# Side-chain swaps in a minibinder against an Ada metal-binding domain

The surface covered by this binder was made largely of loops, with exposed arginines beside a patch of leucines, isoleucines and cysteines, and a helix off to one side. It belonged to an Ada metal-binding domain-containing protein from Bacillota.

Target sequence: MTDRDRGLYAAFKAKDARFDGRFFVGIKSTGIYCRPVCRARQPKAENCTFFTTAAEAEQAGYRPCLLCRPDTAPACSAGRSLRLVYQ

Starting sequence of the 93-residue minibinder: SRTRRQLRDVAEALQKRLKAIAKGDDKAIDKYEKIFLKRVNKVTDRNGIDHYEFHNLLLAQVEKEAGPGYALLSPDQLFRIAMNVHDAIMARQ

Backbone model:
């Protein structure tokens, strides 16, 4: 695991809100990607890959976690506001 | 069975979370998300299934069956969905 990946995993374990929208975590065993602040129990580091954008994760074949909804903009006050606009 | 009881507990927390979302009650959303995830971990740890896969397939099936009417699903409907998702994952293993 690279030093960059190690640092991103630490931010993921800490649920560090400063990184929300700055990177995304792919869960290799499930093909699901999450926000770093996702409340689901974190997987082990070896089961994680990291993406800069949600689009990058989706291009790699990952689908968005339905709990934390990383496919919505985190800057839109919890993404729910953006979803309401499109509903 | 213990698994059935645990899945009913998951469905109960999920229903409360879904109703809280429909009301926009942020405190209740947070409360029942924590309870839901704790109950998911309990049943998935007991049965050796992946909690990411379980809760995502569960939420996907709820969205498919209810769409915008997700807060109208009864506890029994949510329990049936949780049972079906659990059993489908177990059969795949």
């Amino acid at each position: 695991m690279t030093d960059r990946d190690r640092g991103l995993y630490a931010a993921f374990k800490a649920k560090d809100a400063r990184f929300d929208g700055r990177f995304f975590v792919g869960i290799k065993s499930t093909g699901i990607y999450c926000r770093p602040v996702c409340r689901a129990r974190q997987p082990k580091a070896e089961n994680c890959t990291f993406f800069t954008t949600a689009a990058e994760a989706e291009q790699a074949g990952y689908r968005p976690c339905l709990l934390c909804r990383p496919d919505t903009a985190p800057a839109c006050s919890a993404g729910r506001s953006l979803r309401l606009v499109y509903q | 069975s213990r698994t059935r009881r645990q899945l009913r507990d998951v469905a109960e927390a999920l229903q409360k979370r879904l109703k809280a979302i429909a009301k926009g009650d942020d405190k209740a959303i947070d409360k029942y998300e924590k309870i839901f995830l704790k109950r998911v971990n309990k049943v998935t740890d007991r049965n050796g299934i992946d909690h990411y896969e379980f809760h995502n397939l569960l939420l996907a099936q709820v969205e498919k069956e209810a769409g915008p009417g997700y807060a109208l699903l009864s506890p029994d409907q949510l329990f049936r969905i949780a049972m079906n998702v659990h059993d489908a994952i177990m059969a795949r293993q």

In the starting model, the binder's second helix paired acidic side chains with the target's Arg39 and Arg41, while its third helix lay against target residues including Ile32, Cys65, Leu66 and Leu67. Every structure and binding effect described here was computed, not measured. Each mutant carried a single swap and was compared with the parent, meaning the best design up to that point.

Mutant 1. Arg17 to Ala shortened a side chain in the binder's first helix that had only grazed the target's Leu67. The mutant came out behind in the prediction and was dropped. It yielded no reliable model of the complex, so the loss could not be traced to any contact.

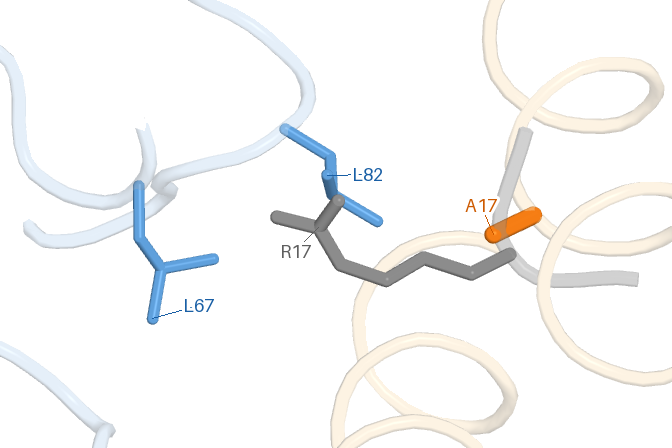
Arg17 to Ala near target Leu67 and Leu82, with the old side chain in gray, the new one in orange and target residues in blue. The close-ups each come from a single predicted structure, whose polar contacts are dashed; the description keeps to bonds found in a majority of the models.

Mutant 2. Glu33 to Met changed a second-helix residue that formed a salt bridge with target Arg39 and rested against both it and Leu67. Predicted binding was essentially unchanged, and the parent stayed. Methionine lost the salt bridge but still lay against both residues, so its flexible, nonpolar chain may have made up for the missing charge.

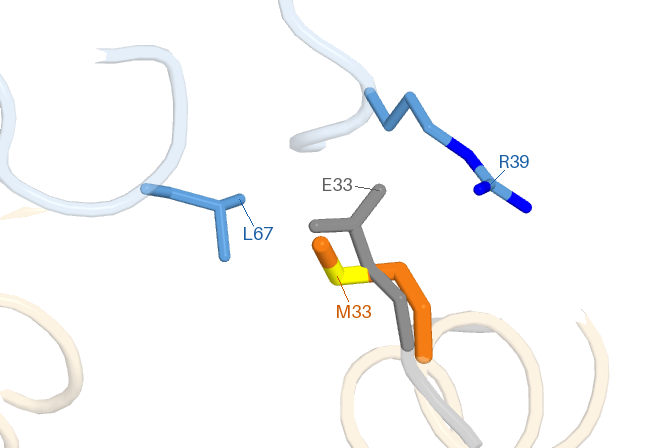
Glu33 to Met, beside target Arg39 and Leu67.

Mutant 3. His51 to Asp came at the start of the third helix, where histidine leaned on target Arg41 and hydrogen-bonded to its backbone. The mutant was predicted to bind more tightly and became the parent. Aspartate formed a salt bridge with Arg41, suggesting that an opposite charge suited this arginine better than the ring and its hydrogen bond had.

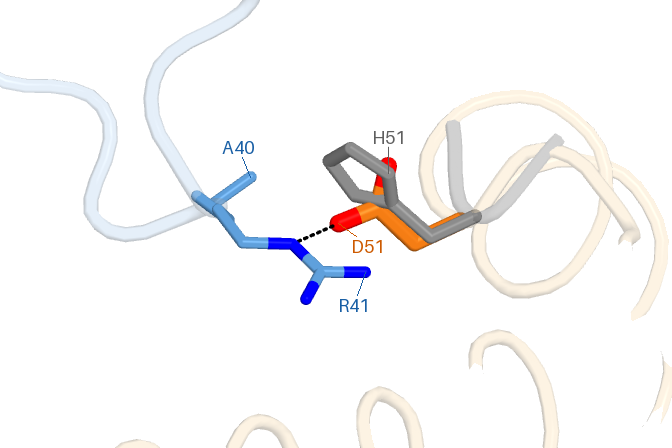
His51 to Asp, with target Ala40 and Arg41.

Mutant 4. Ile35 to Arg altered a second-helix position that had no lasting contact with the target. The predicted effect was positive, and the swap was carried forward. Arginine found no stable partner on the target either, so contacts did not explain the gain. One possibility is that a charged side chain suited that face of the helix better than a hydrophobic one.

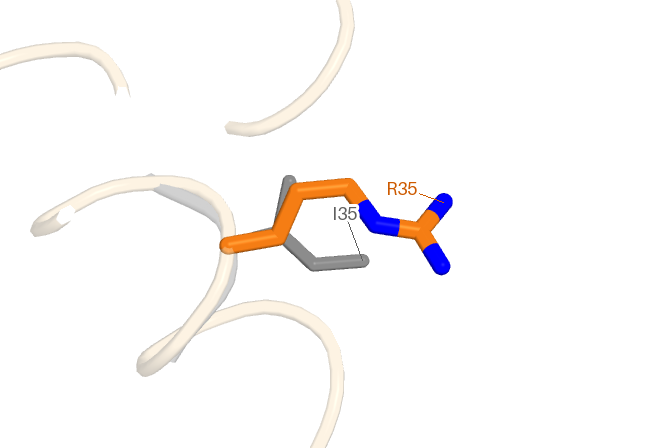
Ile35 to Arg, with no target residue near enough to show.

Mutant 5. Glu33 to Gln neutralized the binder glutamate that paired with target Arg39 and lay against Leu67. Predicted binding was sharply reduced, so glutamate stayed. Glutamine touched both residues but made no salt bridge. Lost charge alone seemed an incomplete explanation, since methionine had been tolerated in an earlier parent. Perhaps the polar amide gave up the charge without offering methionine's hydrophobic packing in return.

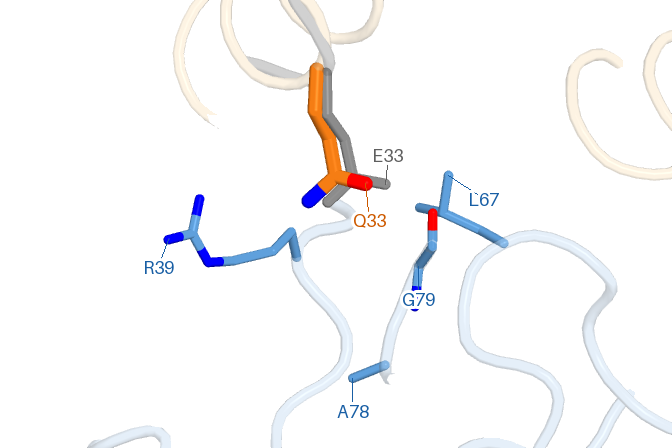
Glu33 to Gln, among target Arg39, Leu67, Ala78 and Gly79.

Mutant 6. Asp51 to Ser put a small, neutral side chain in place of the binder's salt-bridge partner for target Arg41. The swap was predicted to be harmful and was not kept. Serine made only faint contact with the arginine, and the binder shifted on the target. The charge pair had probably helped hold this end of the third helix in position.

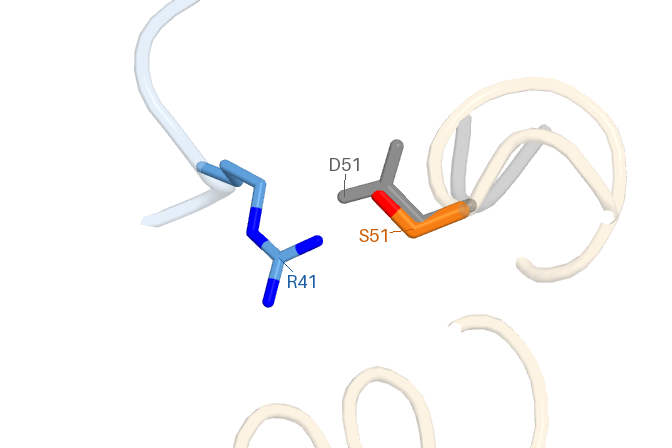
Asp51 to Ser, next to target Arg41.

Mutant 7. Ala60 to Ile enlarged a third-helix residue that just brushed target Leu66. This mutant came out far behind in the prediction and was discarded. Isoleucine did make fuller contact with Leu66, but there may have been too little room for a branched side chain to fit without straining the surrounding interface.

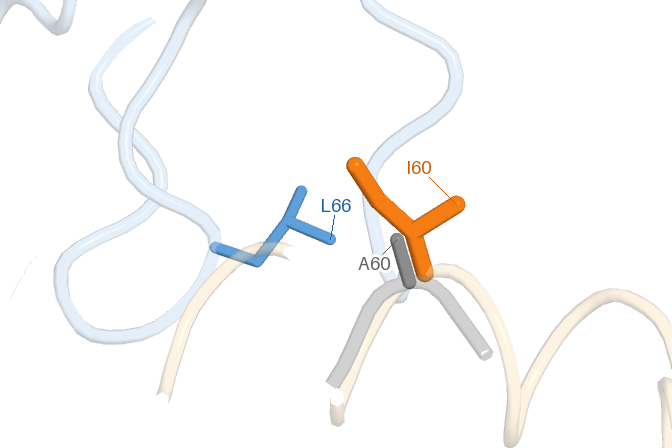
Ala60 to Ile, next to target Leu66.

Mutant 8. Leu59 to Tyr replaced the third-helix leucine that nestled against target Leu66 and Leu67. The predicted effect was strongly negative, and leucine was retained. Tyrosine kept those contacts and also reached target Leu82. A likely cost was placing a longer side chain, tipped with a polar hydroxyl, among leucines whose side chains could offer it no hydrogen bond.

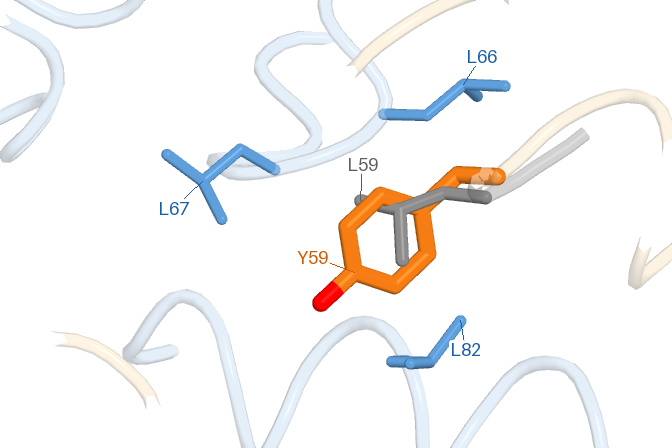
Leu59 to Tyr, with target Leu66, Leu67 and Leu82.

Mutant 9. Leu18 to Asn made a first-helix position polar, removing a leucine that lightly touched target Leu82. Predicted binding was improved, and this mutant became the parent. Asparagine had no persistent target contact, but elsewhere the binder's Pro68 settled against target Tyr86. The benefit may have been indirect, through a small adjustment in how the binder met the target's helix.

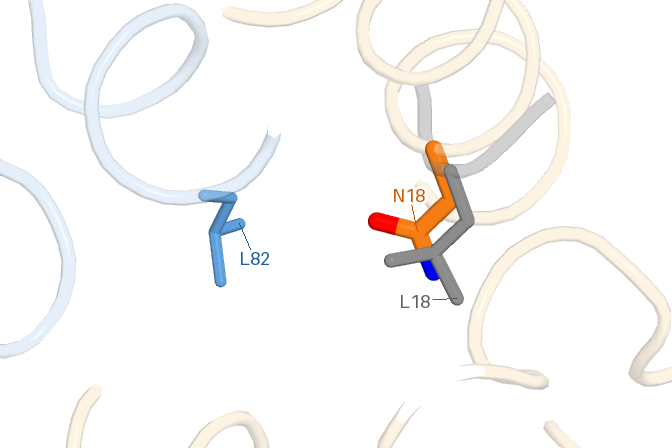
Leu18 to Asn, near target Leu82.

Mutant 10. Glu53 to Phe put an aromatic ring at a third-helix site that skimmed target Thr30. The mutant was predicted to bind more weakly and was set aside. Phenylalanine engaged Thr30 just as faintly, while binder Ile21 lost contact with target Gly79 and binder Pro68 with target Tyr86. The ring apparently gained nothing locally and unsettled packing farther away.

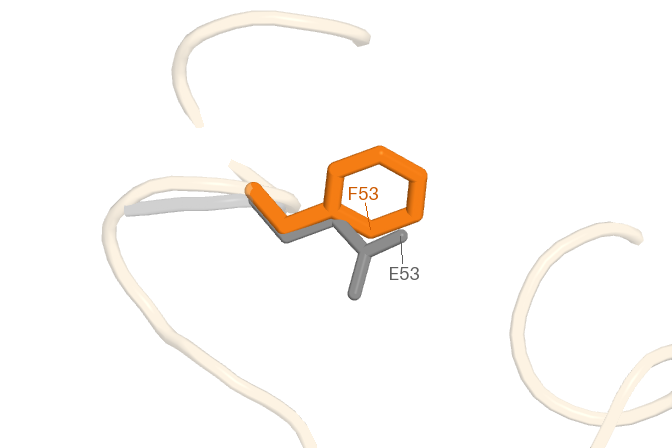
Glu53 to Phe, with no target residue close enough to appear.

Mutant 11. Glu33 to Arg reversed the charge of the binder residue that bridged to target Arg39 and rested on Leu67. The swap was predicted to be very harmful and was rejected. The new arginine lay against Arg39, positive beside positive, and binder Asp30 lost its own salt bridge to that residue. Binder Ile21 also came away from target Gly79 and Leu82. Charge repulsion was the likely source of the disruption.

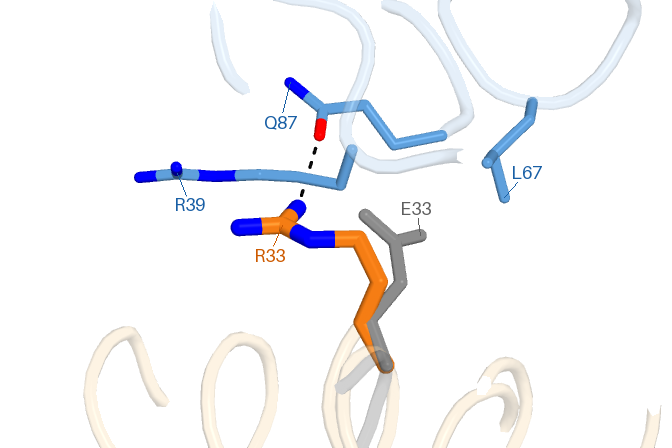
Glu33 to Arg, with target Arg39, Leu67 and Gln87.

Mutant 12. Glu63 to Asp shortened a third-helix side chain that formed a salt bridge with target Arg69. In the prediction the mutant came out behind, so glutamate remained. Aspartate kept the salt bridge and added a hydrogen bond to target Tyr86, which left the loss unexplained by contacts. The shorter chain may have met the arginine with poorer geometry.

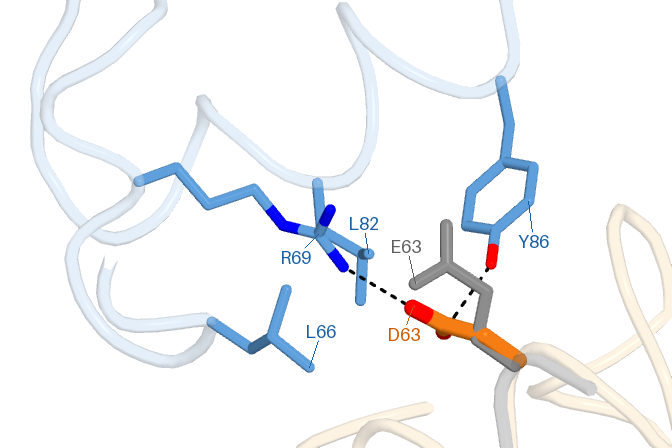
Glu63 to Asp, among target Leu66, Arg69, Leu82 and Tyr86.

Mutant 13. Asn56 to Pro changed a third-helix residue that sat against target Ile32 and Cys65 and hydrogen-bonded to the backbone of Leu66. Predicted binding was greatly reduced, and the parent stood. Proline kept only the Ile32 contact. Binder His55 moved against target Leu67, but binder Ile21, Tyr52 and Tyr70 parted from target Leu82, Cys34 and Tyr86, respectively. The missing hydrogen bond probably mattered, and proline may also have distorted the helix.

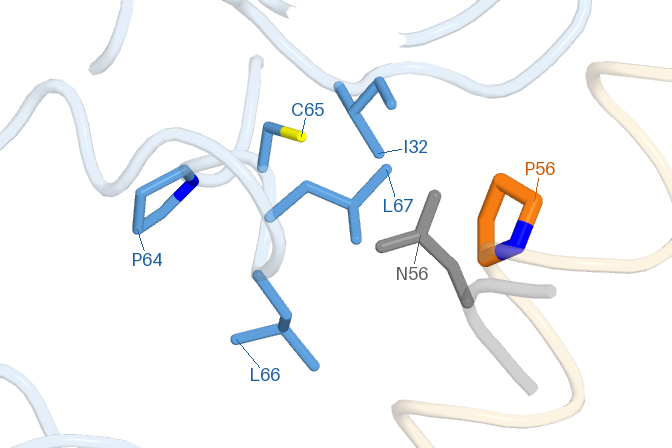
Asn56 to Pro, with target Ile32, Pro64, Cys65, Leu66 and Leu67.

Mutant 14. His55 to Ile replaced a third-helix histidine in light contact with target Ala40, Cys65 and Leu67. This mutant came out ahead in the prediction and took over as the parent. Isoleucine only brushed Ala40 and Leu67, while binder Tyr70 gained contact with target Val85 and binder Pro68 left target Tyr86. A moderately sized nonpolar side chain plausibly suited these hydrophobic surroundings better than a polar ring.

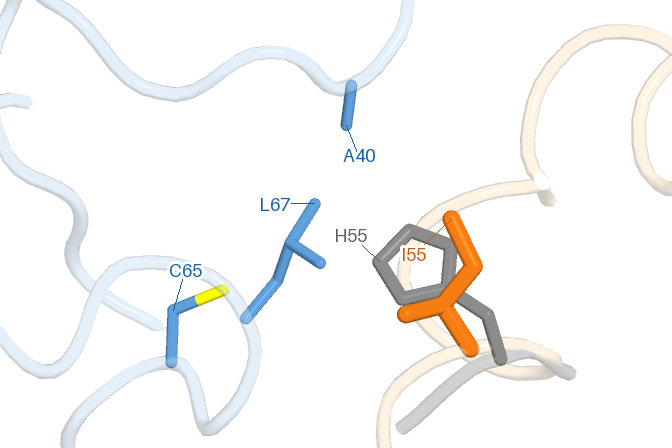
His55 to Ile, beside target Ala40, Cys65 and Leu67.

Mutant 15. Leu59 to Phe introduced a ring where the binder's leucine met target Leu66 and Leu67. The swap was predicted to be harmless but brought no clear gain, so leucine stayed. Phenylalanine rested on the same residues. That pointed to the hydroxyl, more than the ring, as tyrosine's problem at this position, although the two were tested in different parents.

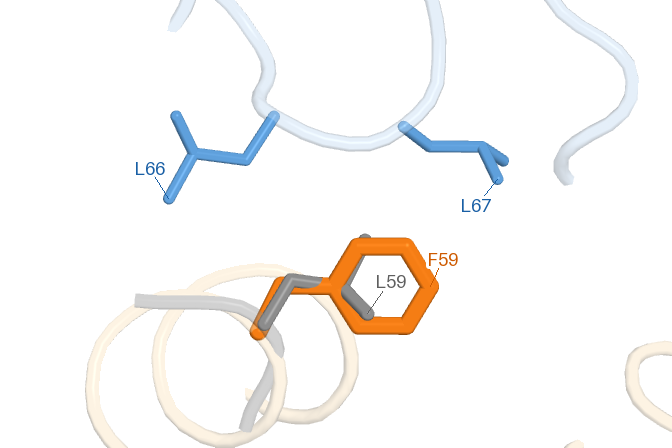
Leu59 to Phe, beside target Leu66 and Leu67.

Mutant 16. Asn56 to Thr substituted a shorter, branched polar residue for the asparagine that touched target Ile32 and Cys65 and hydrogen-bonded to the Leu66 backbone. The mutant was predicted to bind much more weakly and was dropped. Like proline, threonine retained only the Ile32 contact. Binder Thr44 gained a hydrogen bond to target Arg41, but binder Tyr52 lost its bond to that residue's backbone. Together, the two swaps suggested that this site needed the reach and hydrogen bonding of asparagine's amide.

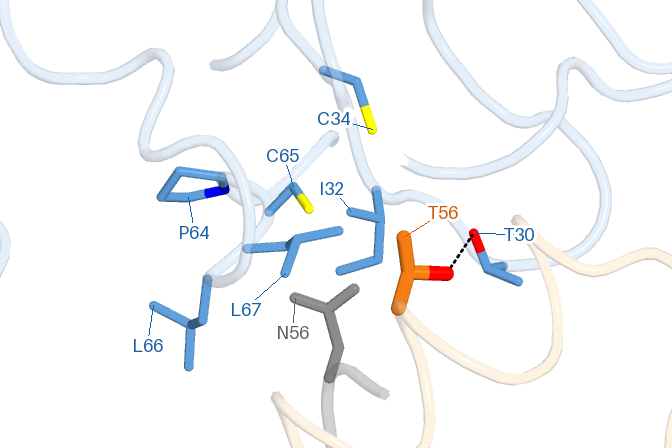
Asn56 to Thr, with target residues including Ile32, Cys65, Leu66 and Leu67.

Mutant 17. Ile55 to Tyr placed a large ring where the binder's isoleucine grazed target Ala40 and Leu67. The predicted effect was strongly negative, and isoleucine was kept. Tyrosine pressed against Ala40, Cys65 and Leu67, making fuller contact than either histidine or isoleucine had. It may have overfilled the space or buried its hydroxyl without a partner.

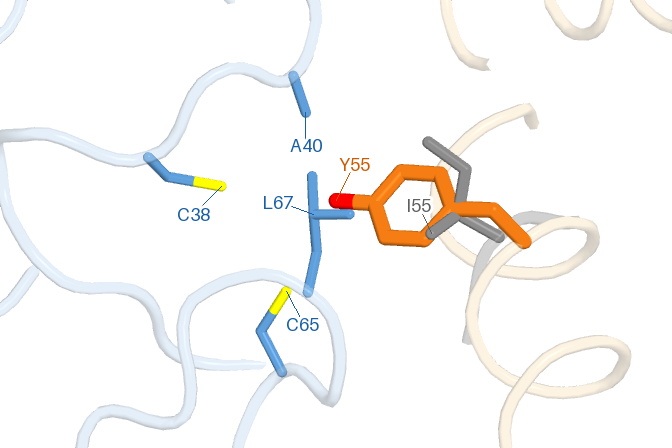
Ile55 to Tyr, among target Cys38, Ala40, Cys65 and Leu67.

Mutant 18. Asp51 to Ile exchanged the aspartate paired with target Arg41 for a hydrophobic residue. Predicted binding was reduced, and aspartate stayed. Isoleucine scarcely reached Arg41, and binder Asn41 lost its contact with that arginine too. With histidine, serine and isoleucine all trailing aspartate, negative charge seemed to be what counted here.

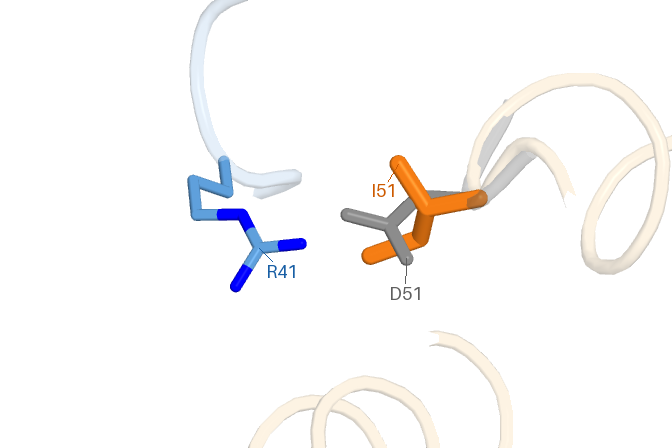
Asp51 to Ile, next to target Arg41.

The best design overall was mutant 14, which combined His51 to Asp, Ile35 to Arg, Leu18 to Asn and His55 to Ile. It came out far ahead of the starting design in the prediction, and its interface was modelled with confidence.

Final sequence: SRTRRQLRDVAEALQKRNKAIAKGDDKAIDKYEKRFLKRVNKVTDRNGIDDYEFINLLLAQVEKEAGPGYALLSPDQLFRIAMNVHDAIMARQ

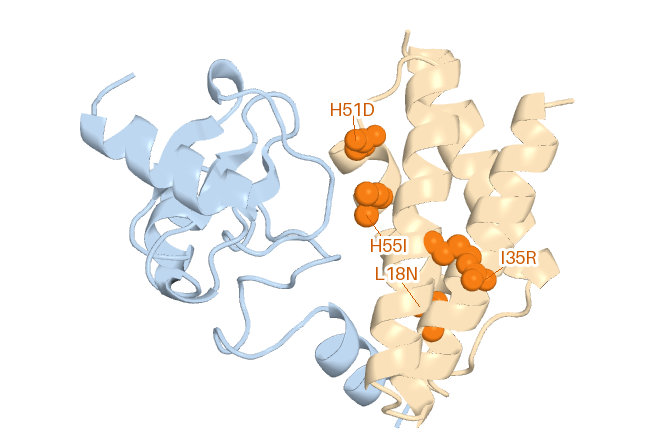
The final complex, with the target in pale blue, the binder in pale orange and the side chains that differ from the start as orange spheres.

Taken together, the predictions favored acidic side chains opposite the target's loop arginines. In the final model, binder Asp30 and Glu33 paired with target Arg39, Asp45 and Asp51 with target Arg41, and Glu63 with target Arg69. Binder position 51 did best with aspartate, and position 63 preferred the longer glutamate. Position 33 tolerated methionine, but not glutamine or arginine.

On the hydrophobic patch, the predictions favored asparagine at binder position 56, bonded to the backbone of target Leu66, with nonpolar neighbors of fitting size: isoleucine at 55, leucine or phenylalanine at 59, and alanine at 60. Binder Tyr52 lay against target Ile27, Cys34, Ala40 and Pro43, binder Leu37 met target Arg39 and Leu67, and binder Ile21, Tyr70 and Leu72 covered the target's C-terminal helix, though none of these was varied. At binder positions 18 and 35, which had little or no target contact, polar residues came out ahead of hydrophobic ones.

The predictions argued most strongly against a positive charge or a neutral amide at position 33, the loss of Asn56, tyrosine at 55 or 59, and isoleucine at 60. Those tyrosine and isoleucine swaps all added contact while greatly reducing predicted binding, so this surface appeared to reward a match in size and polarity over sheer bulk.